The starting design is an antibody Fv modelled against the HTH LytTR-type domain of the sensory transduction protein LytR from Staphylococcus saprophyticus subsp. saprophyticus. All structures and binding effects described here are computed, and none is measured.

Target sequence: LPIEVNERIHIINLDDIIAVSVNNGITTINTTLDDFETSEPLSHYEKKIETQNFMRIHRATLINKSHIQTIEHWFNYTYQLTMTNQLRFQVSRSYMKTFKQMMGL

Starting design: VH: QVQLQQSGPRLVRPSQTLSLTCAISGDSVSTTDSAWSWIRQSPSRGLEWLGRTLYDDRWHNDYAVSVKSRITVNPDTSRNQFTLQLNSVTPEDTALYYCARGDDDTPAFDIWGQGTLVTVSS VL: QSALTQPASVSGSPGQSITISCTGTSSDKVDYRFLSWYQQHPDKAPKVLLYELSKRASGVSSRFSGSKSGNTASLTISGLQAEDQADYHCSSFTRSNQYVFGGGTKLTVL

Modelled complex:
């Protein structure tokens, strides 16, 4: 996955990508090496990432399921995920059914 | 802007059923982003959560243990509201009753109704 | 019975910092991950200040902060102002889908 930041293009292996999330128009790509901030929307990266190991869990969050460390019951019938880099993301209720199916839960 | 507007009687006789309504504007009672609760407040017990309803592929209800045998919380999607029914009331049920939204992304009660003081007395 | 214990009252002068405690009892299943704090002015509904122990709700001043030590959560108000005079409630959600509230604390600004 090519990621351009400050006129430098970083080539990141998909297996090293942990999560892609959007907050206030800023997209953050968390990897095993570094974090990158870009202005591209979440759908841009969802389209470029052509593997079954990634799933949308929230309107603002795409995760790599191979980097899920733990899954906890969370508020109002949701889950919270802890990733291998210790970041936490919530699976929203609208994505719970698909998430459970993909994870065999 | 999400707003909650309460309605219902302010006086209920002992042994009767207390019924309150909470109308929702700016959101849907069937949203998958929130849960809808009833909370009451009295000088002797402070704030007390009574129960909730939420939609997650189906309707779920959770009730406080102290009132579980007497309480029902019902959603009404056609009127975009939810109701409290508390059966067999006693003077100890006299309280200021609130409806409230429990938001999924802010796990707390972030929107409250105006409150309805209900007196249970003969 | 409240599973969360708060002092009945606290007081402070303008500009001071004050702390309000919220302590779980030994047999309770208080889940501090969901501990929240509410401010309630007279004749008003409670307003959420903090959620998830220490996260500020939208529009809440950074003068309000939350922490935990053992079974005691704390709300700290720095730079105390006259409008901070109110009742303060702690609350938590349990793993058995129950909400619990503390008994409330009246803050007086001297």
């Amino acid at each position: 996955l090519p990621i351009e930041v400050n006129e430098r293009i970083h080539i990141i292996n998909l297996d090293d990508i942990i999560a892609v999330s959007v907050n206030n128009g800023i997209t953050t790509i968390n990897t095993t090496l570094d974090d990158f901030e870009t202005s591209e929307p979440l759908s841009h990266y969802e389209k470029k990432i052509e593997t079954q190991n990634f799933m949308r869990i929230h309107r603002a969050t795409l995760i790599n399921k191979s980097h899920i460390q733990t899954i906890e019951h969370w508020f109002n019938y949701t889950y919270q995920l802890t990733m291998t880099n210790q970041l936490r993301f919530q699976v929203s209720r609208s994505y719970m059914k698909t998430f459970k199916q993909m994870m065999g839960l | 802007q999400v707003q909650l507007q309460q309605s219902g009687p302010r006086l209920v006789r002992p042994s009767q059923t207390l019924s309150l309504t909470c109308a929702i504007s700016g959101d849907s009672v069937s949203t998958t982003d929130s849960a809808w609760s009833w909370i009451r407040q009295s000088p002797s017990r402070g704030l007390e959560w009574l129960g909730r309803t939420l939609y997650d592929d189906r309707w779920h209800n959770d009730y406080a243990v102290s009132v579980k045998s007497r309480i029902t919380v019902n959603p009404d999607t056609s009127r975009n509201q939810f109701t409290l029914q508390l059966n067999s009331v006693t003077p100890e049920d006299t309280a200021l009753y609130y409806c409230a939204r429990g938001d999924d992304d802010t796990p707390a009660f972030d929107i409250w109704g105006q409150g309805t003081l209900v007196t249970v007395s003969s | 019975q409240s599973a969360l214990t708060q002092p009945a009252s606290v007081s402070g002068s303008p500009g001071q910092s004050i702390t309000i405690s919220c302590t779980g009892t030994s047999s309770d299943k208080v889940d501090y991950r969901f501990l929240s704090w509410y401010q309630q002015h007279p004749d008003k509904a409670p307003k959420v200040l903090l959620y998830e122990l220490s996260k500020r709700a939208s529009g809440v001043s950074s003068r309000f902060s939350g922490s935990k030590s053992g079974n005691t959560a704390s709300l700290t108000i720095s730079g105390l102002q006259a409008e901070d005079q109110a009742d303060y409630h702690c609350s938590s959600f349990t793993r058995s889908n129950q909400y619990v509230f503390g008994g409330g604390t009246k803050l007086t600004v001297l």

The prefixes H: and L: mark the binder's heavy and light chains, and residues without a prefix belong to the target. Numbering runs sequentially along each chain.

At the start, the heavy-chain loops surround R93, which forms a salt bridge with H:D104 and hydrogen bonds with the backbones of H:T32, H:S34 and H:Y55. N76 hydrogen-bonds with H:R52, H:G102 and H:D104, while Y77 meets H:L54, H:H60 and H:D62. Light-chain aromatic rings cover W74 and F75. Each design is compared with the parent sequence, meaning the best one so far.

## Design 1

Problem: Explain what H:D105F + H:P107L + L:R33Q does to binding.

Solution: It enhances predicted binding and becomes the parent sequence. Where aspartate only grazed the target, H:F105 lies against H58, R59 and S92. The binder repositions, H:L107 loses proline's contact with F75, and L:Q33 gives up arginine's salt bridge to E72 and contact with W74. The new aromatic packing may outweigh these losses, but no replacement is tested alone.

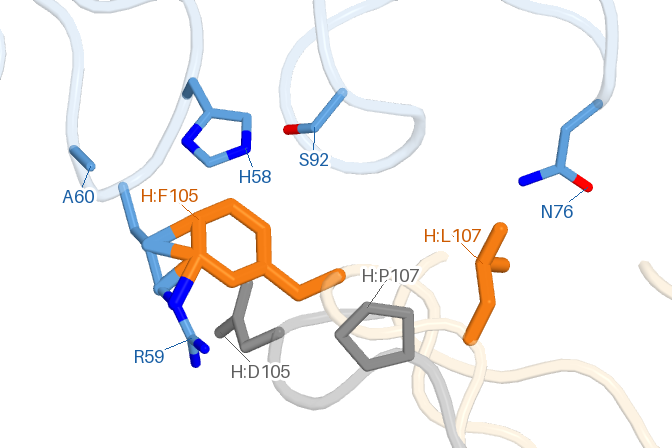
H:D105F and H:P107L near H58, R59, N76 and S92, with the old binder overlaid on the new pose, old side chains gray, new ones orange and target residues blue. In every panel, a dashed line is a polar contact in that particular model; the discussion ignores those that don't recur across predictions.

## Design 2

Problem: Give a verdict on H:L54D + H:D104L + L:N97W: tighter, looser, or the same binding?

Solution: Far looser, by prediction. In the parent sequence, H:L54 rests on Y77 and R93, H:D104 pairs with R93, and L:N97 hydrogen-bonds to the N76 backbone. Each replacement changes the chemistry behind those contacts, but no reliable structure emerges to apportion the damage.

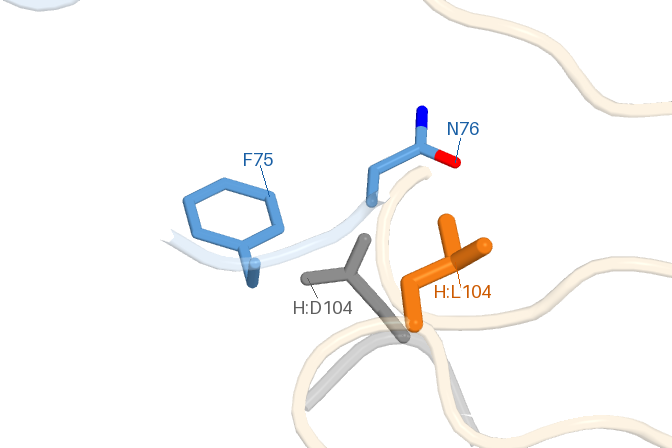
H:D104L near F75 and N76, with the old binder overlaid on the new pose.

## Design 3

Problem: Does H:D104Q + L:F93N weaken binding?

Solution: Yes, predicted binding falls sharply. Glutamine lacks the charge that pairs H:D104 with R93, and asparagine lacks the ring that L:F93 sets against F75 and N76. Either loss could matter, although the binder's placement is too uncertain to say.

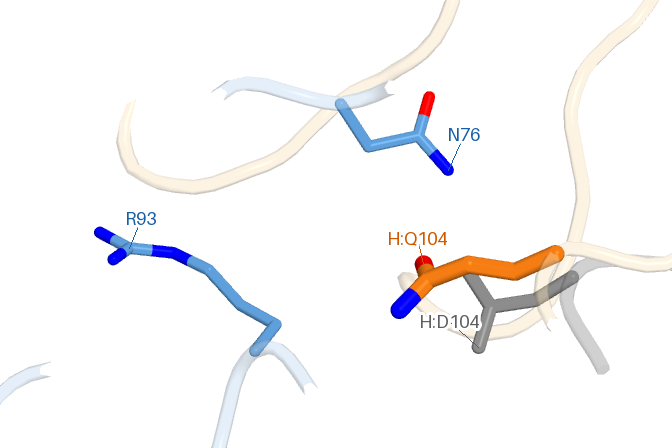
H:D104Q near N76 and R93, with the old binder overlaid on the new pose.

## Design 4

Problem: Should I expect L:N97I to boost binding?

Solution: No, expect a steep decline. The asparagine in CDR-L3 hydrogen-bonds to the N76 backbone, which isoleucine's hydrocarbon side chain cannot do. The new complex cannot be modelled dependably, but this lone replacement suggests that the polar contact is an important anchor.

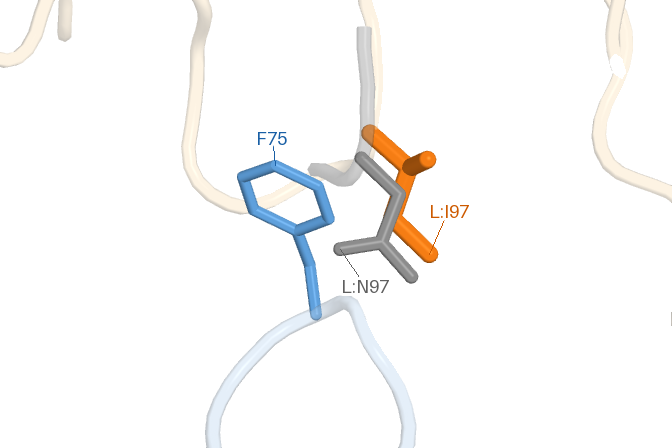
L:N97I near F75, with the old binder overlaid on the new pose.

## Design 5

Problem: Does binding survive H:A35S + H:H60I + H:F105D intact?

Solution: Yes, and it is predicted to improve slightly, so all three carry forward. H:D105 trades aromatic packing for a salt bridge to R59, H:I60 keeps histidine's contact with Y77, and H:S35 makes no lasting contact where alanine grazed R93. Elsewhere, H:D104 and H:L107 gain contacts with N76, and L:D31 with F75. The gain cannot be assigned to one replacement.

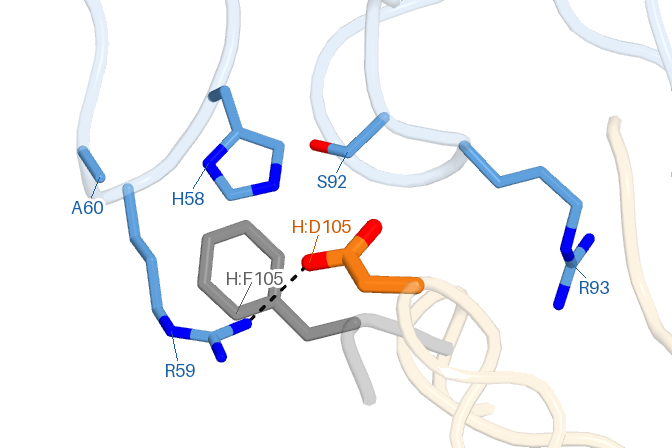
H:F105D near H58, R59, S92 and R93.

## Design 6

Problem: Explain what H:S34Y + H:D56E + L:N97W does to binding.

Solution: It severely impairs predicted binding. H:S34 and H:D56 both adjoin R93, and both grow larger. Tryptophan also removes the L:N97 amide that bonds to the N76 backbone and rests on Y77. That loss might suffice, given Design 4, but there is no trustworthy structure to separate the effects.

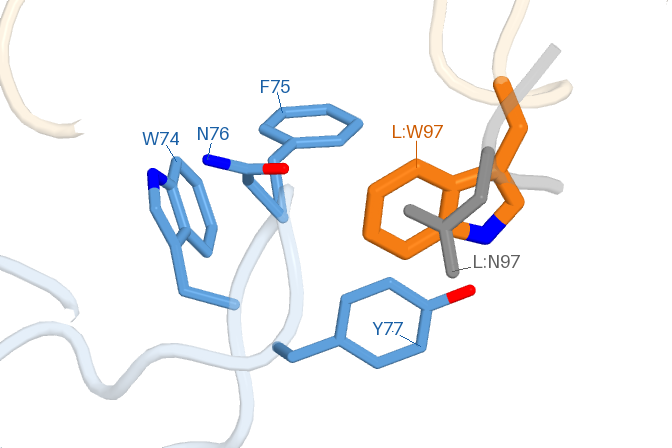
L:N97W near W74, F75, N76 and Y77.

## Design 7

Problem: Give a verdict on H:S34A: tighter, looser, or the same binding?

Solution: Tighter, by prediction, and H:A34 joins the parent sequence. The backbone hydrogen bond from this CDR-H1 position to R93 fades to a marginal contact, and the H:D104 backbone loses its bond to N76. The serine hydroxyl appears dispensable, but these contacts do not explain the improvement.

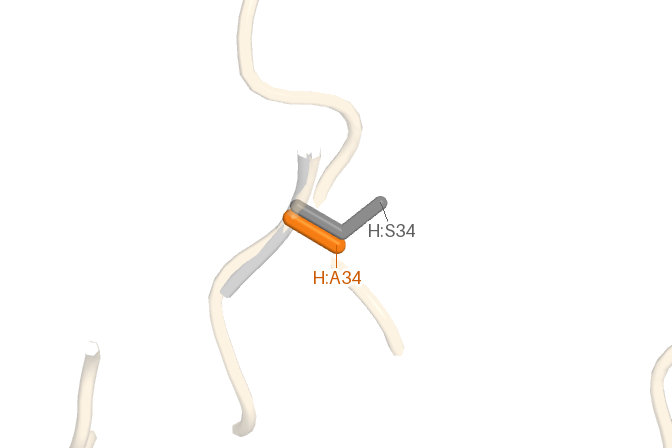
H:S34A, with no target residue close enough to be drawn.

## Design 8

Problem: Does L:F93W weaken binding?

Solution: Yes, a large loss is predicted. Phenylalanine fits against F75 and N76, whereas the tryptophan design has no convincing bound arrangement. Both residues are aromatic, so the larger double ring may simply not fit here.

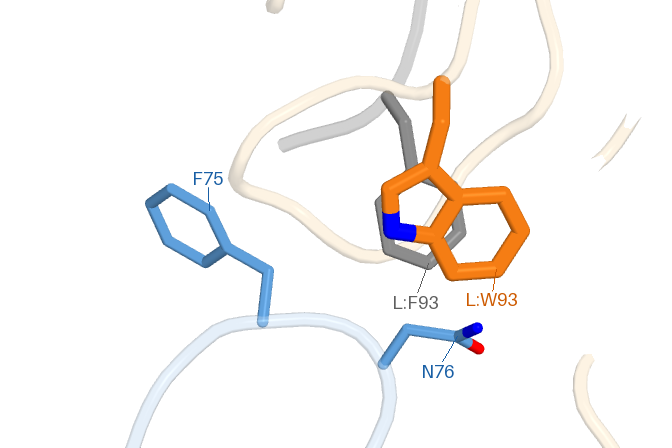
L:F93W near F75 and N76.

## Design 9

Problem: Should I expect H:D104W to boost binding?

Solution: No, expect a decline. Tryptophan still hydrogen-bonds to N76 and lies against R93, but cannot form aspartate's salt bridge. R93 also loses H:L54 and H:Y55, while H:D105 parts from R59. New salt bridges from H:D56 to R93 and H:D57 to K100 apparently fail to compensate.

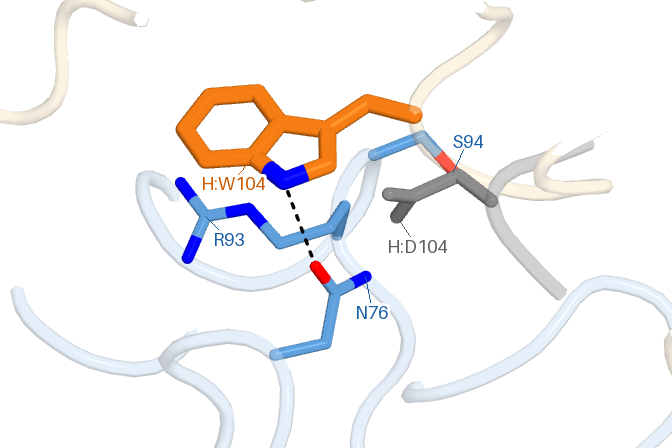
H:D104W near N76, R93 and S94.

## Design 10

Problem: Does binding survive H:D57E + H:D104W + L:Q33Y intact?

Solution: No, it weakens slightly in the prediction. H:W104 again forfeits the salt bridge to R93, and the binder settles differently. H:E57 pairs with K100 where aspartate grazed K97, and L:Y33 skims H58 and R59 where glutamine skimmed W74. These two replacements may soften the cost of tryptophan, though their roles are not separated.

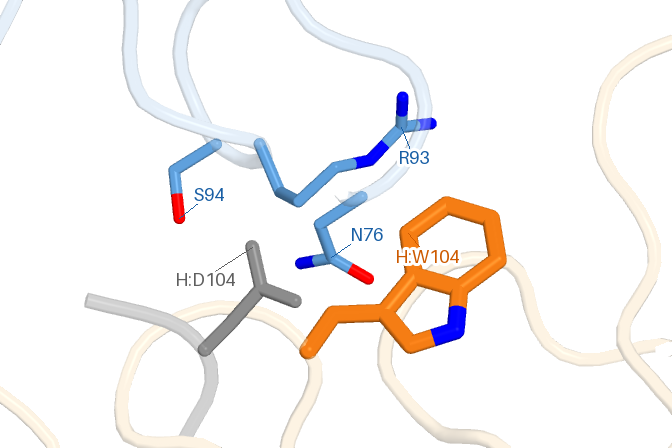
H:D104W beside N76, R93 and S94.

## Design 11

Problem: Explain what L:F93L does to binding.

Solution: It leaves predicted binding about the same, and the parent sequence keeps phenylalanine. Leucine preserves the packing against F75 and N76, while heavy-chain contacts are both gained and lost. Taken with Design 8, this suggests that a suitably sized hydrophobic side chain matters more than aromaticity.

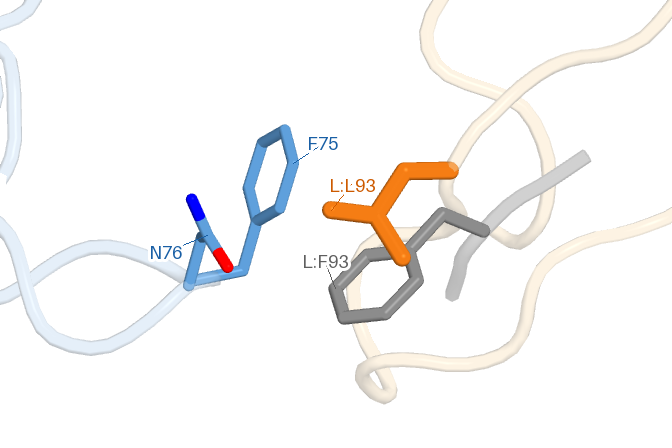
L:F93L near F75 and N76.

## Design 12

Problem: Give a verdict on H:D104Y: tighter, looser, or the same binding?

Solution: Looser, as modelled. Tyrosine stays against R93 and bonds to N76 through its backbone, but the salt bridge disappears, as do contacts from H:L54 and H:Y55. As with tryptophan, a bulky ring seems a poor substitute for a compact negative charge beside this arginine.

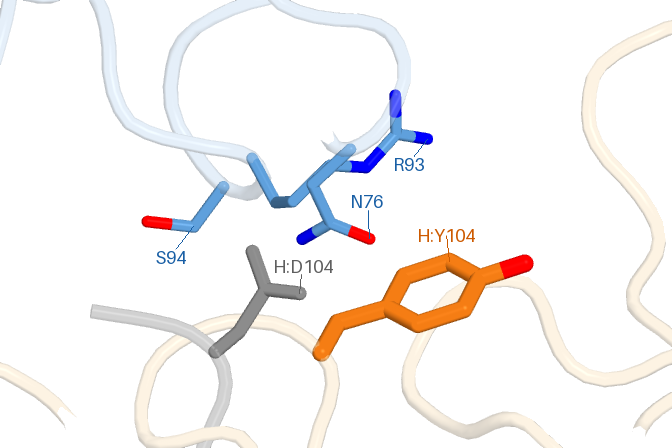
H:D104Y near N76, R93 and S94.

## Design 13

Problem: Does H:L107Y + L:Q33R weaken binding?

Solution: Yes, it is predicted to. H:Y107 adds a hydrogen bond to leucine's packing against N76, but H:D104 loses its own bond to that residue. L:R33 finds no steady partner where glutamine brushed W74, so the original E72 salt bridge does not return. R59 also switches from H:D105 to L:E52. Disturbed neighboring contacts may be the cost, with neither replacement singled out.

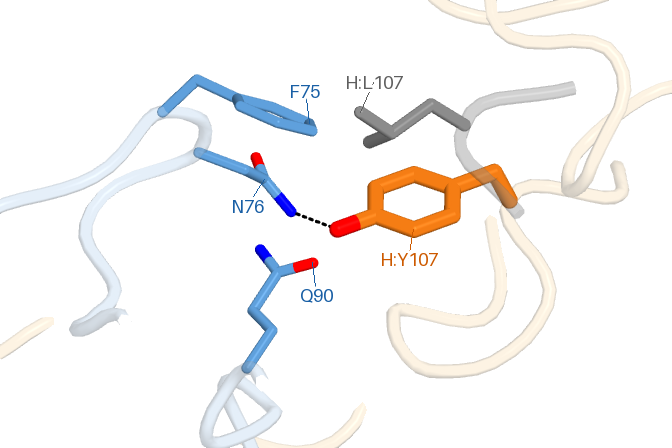
H:L107Y near F75, N76 and Q90.

## Design 14

Problem: Should I expect L:D31S to boost binding?

Solution: Yes, a slight boost is predicted, and L:S31 is kept. Both side chains sit against F75, but now L:Q33 hydrogen-bonds to Q90 and the H:D104 backbone to N76. A small neutral residue may suit the nonpolar ring better than a carboxylate does.

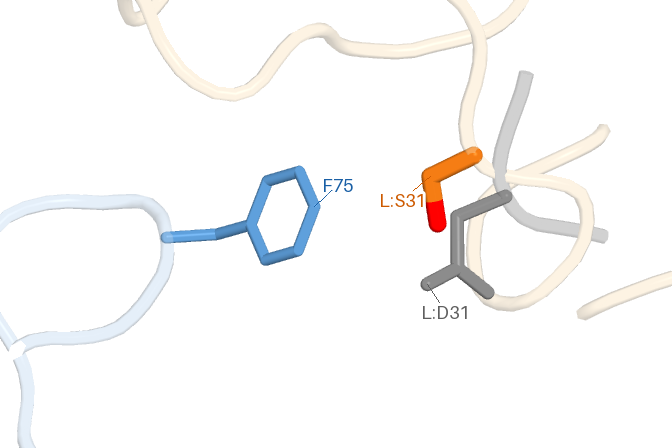
L:D31S near F75.

## Design 15

Problem: Does binding survive H:D56V intact?

Solution: No, computed binding weakens. Aspartate lies against R93, whereas valine hardly reaches it, and neighboring H:D57 loses its salt bridge to K97. An acidic CDR-H2 probably suits this positively charged target helix better than a branched hydrocarbon does.

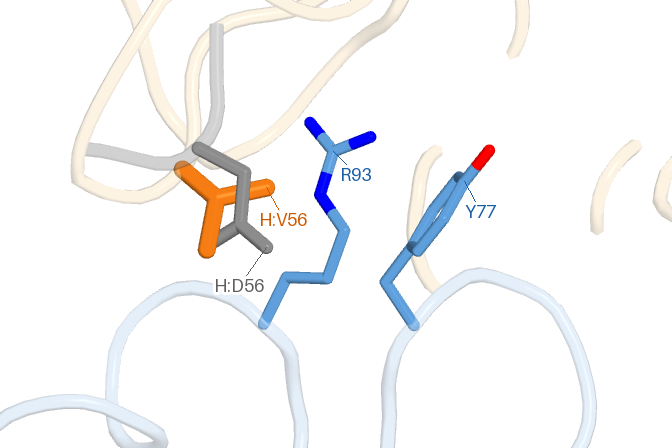
H:D56V near Y77 and R93.

## Design 16

Problem: Explain what H:I60H + H:L107I + L:S31D does to binding.

Solution: It impairs predicted binding. H:H60 still meets Y77, but H:I107 and L:D31 retain only faint contact with N76 and F75, respectively. The backbone hydrogen bonds from H:T32 to R93 and H:D104 to N76 also vanish. Looser packing is a plausible cause, and reversing Design 14 may contribute.

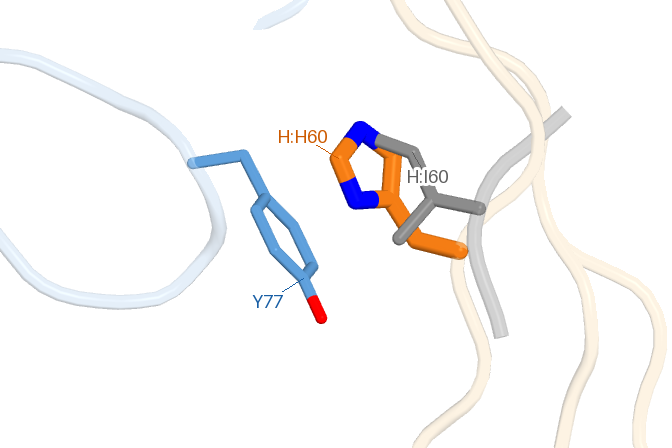
H:I60H near Y77.

## Design 17

Problem: Give a verdict on H:T32I + H:D105F: tighter, looser, or the same binding?

Solution: Slightly tighter, by prediction, and both replacements are kept. H:I32 retains threonine's backbone bond to R93 and contact with S94, and adds packing against R93. H:F105 exchanges the R59 salt bridge for contact across H58, R59 and S92, while H:D56 now pairs with R93. Added packing may explain the gain, but position 105 has changed in both directions in improved designs, never alone.

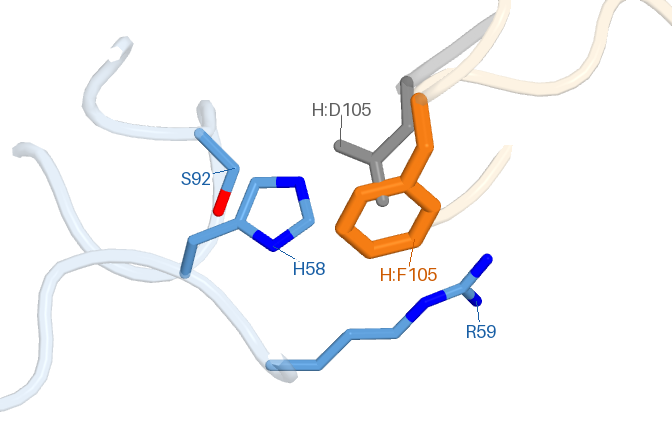
H:D105F near H58, R59 and S92.

## The resulting design

Design 17 is the best overall, with predicted binding far better than at the start, although confidence in its modelled interface is only moderate. It carries H:T32I + H:S34A + H:A35S + H:H60I + H:D105F + H:P107L + L:D31S + L:R33Q.

Final design: VH: QVQLQQSGPRLVRPSQTLSLTCAISGDSVSTIDASWSWIRQSPSRGLEWLGRTLYDDRWINDYAVSVKSRITVNPDTSRNQFTLQLNSVTPEDTALYYCARGDDFTLAFDIWGQGTLVTVSS VL: QSALTQPASVSGSPGQSITISCTGTSSDKVSYQFLSWYQQHPDKAPKVLLYELSKRASGVSSRFSGSKSGNTASLTISGLQAEDQADYHCSSFTRSNQYVFGGGTKLTVL

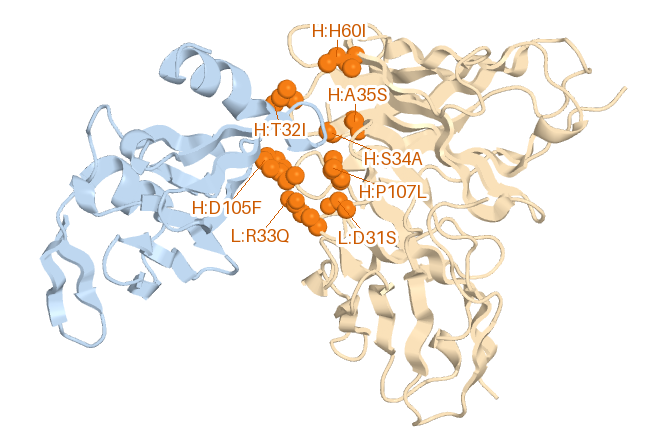
The whole final complex, with the target pale blue, the binder pale orange and side chains that differ from the start as orange spheres.

## What this target wants

Around R93, the predictions favor the compact acidic side chains of H:D104 and H:D56, supported by H:L54 packing and backbone hydrogen bonds from CDR-H1 and CDR-H2. They also prefer H:A34 to serine, for reasons the contacts leave open.

Along F75, N76 and Y77, they favor the hydrogen-bonding amide of L:N97, a medium-sized hydrophobic residue such as L:F93 or L:L93, and, slightly, the small neutral L:S31. H:I60 and H:L107 add packing, though neither is tested alone. Beside H58 and R59, either H:F105 packing or an H:D105 salt bridge appears workable.

The predictions argue against exchanging the aspartates beside R93 for uncharged residues, making L:N97 hydrophobic, or enlarging L:F93 to tryptophan.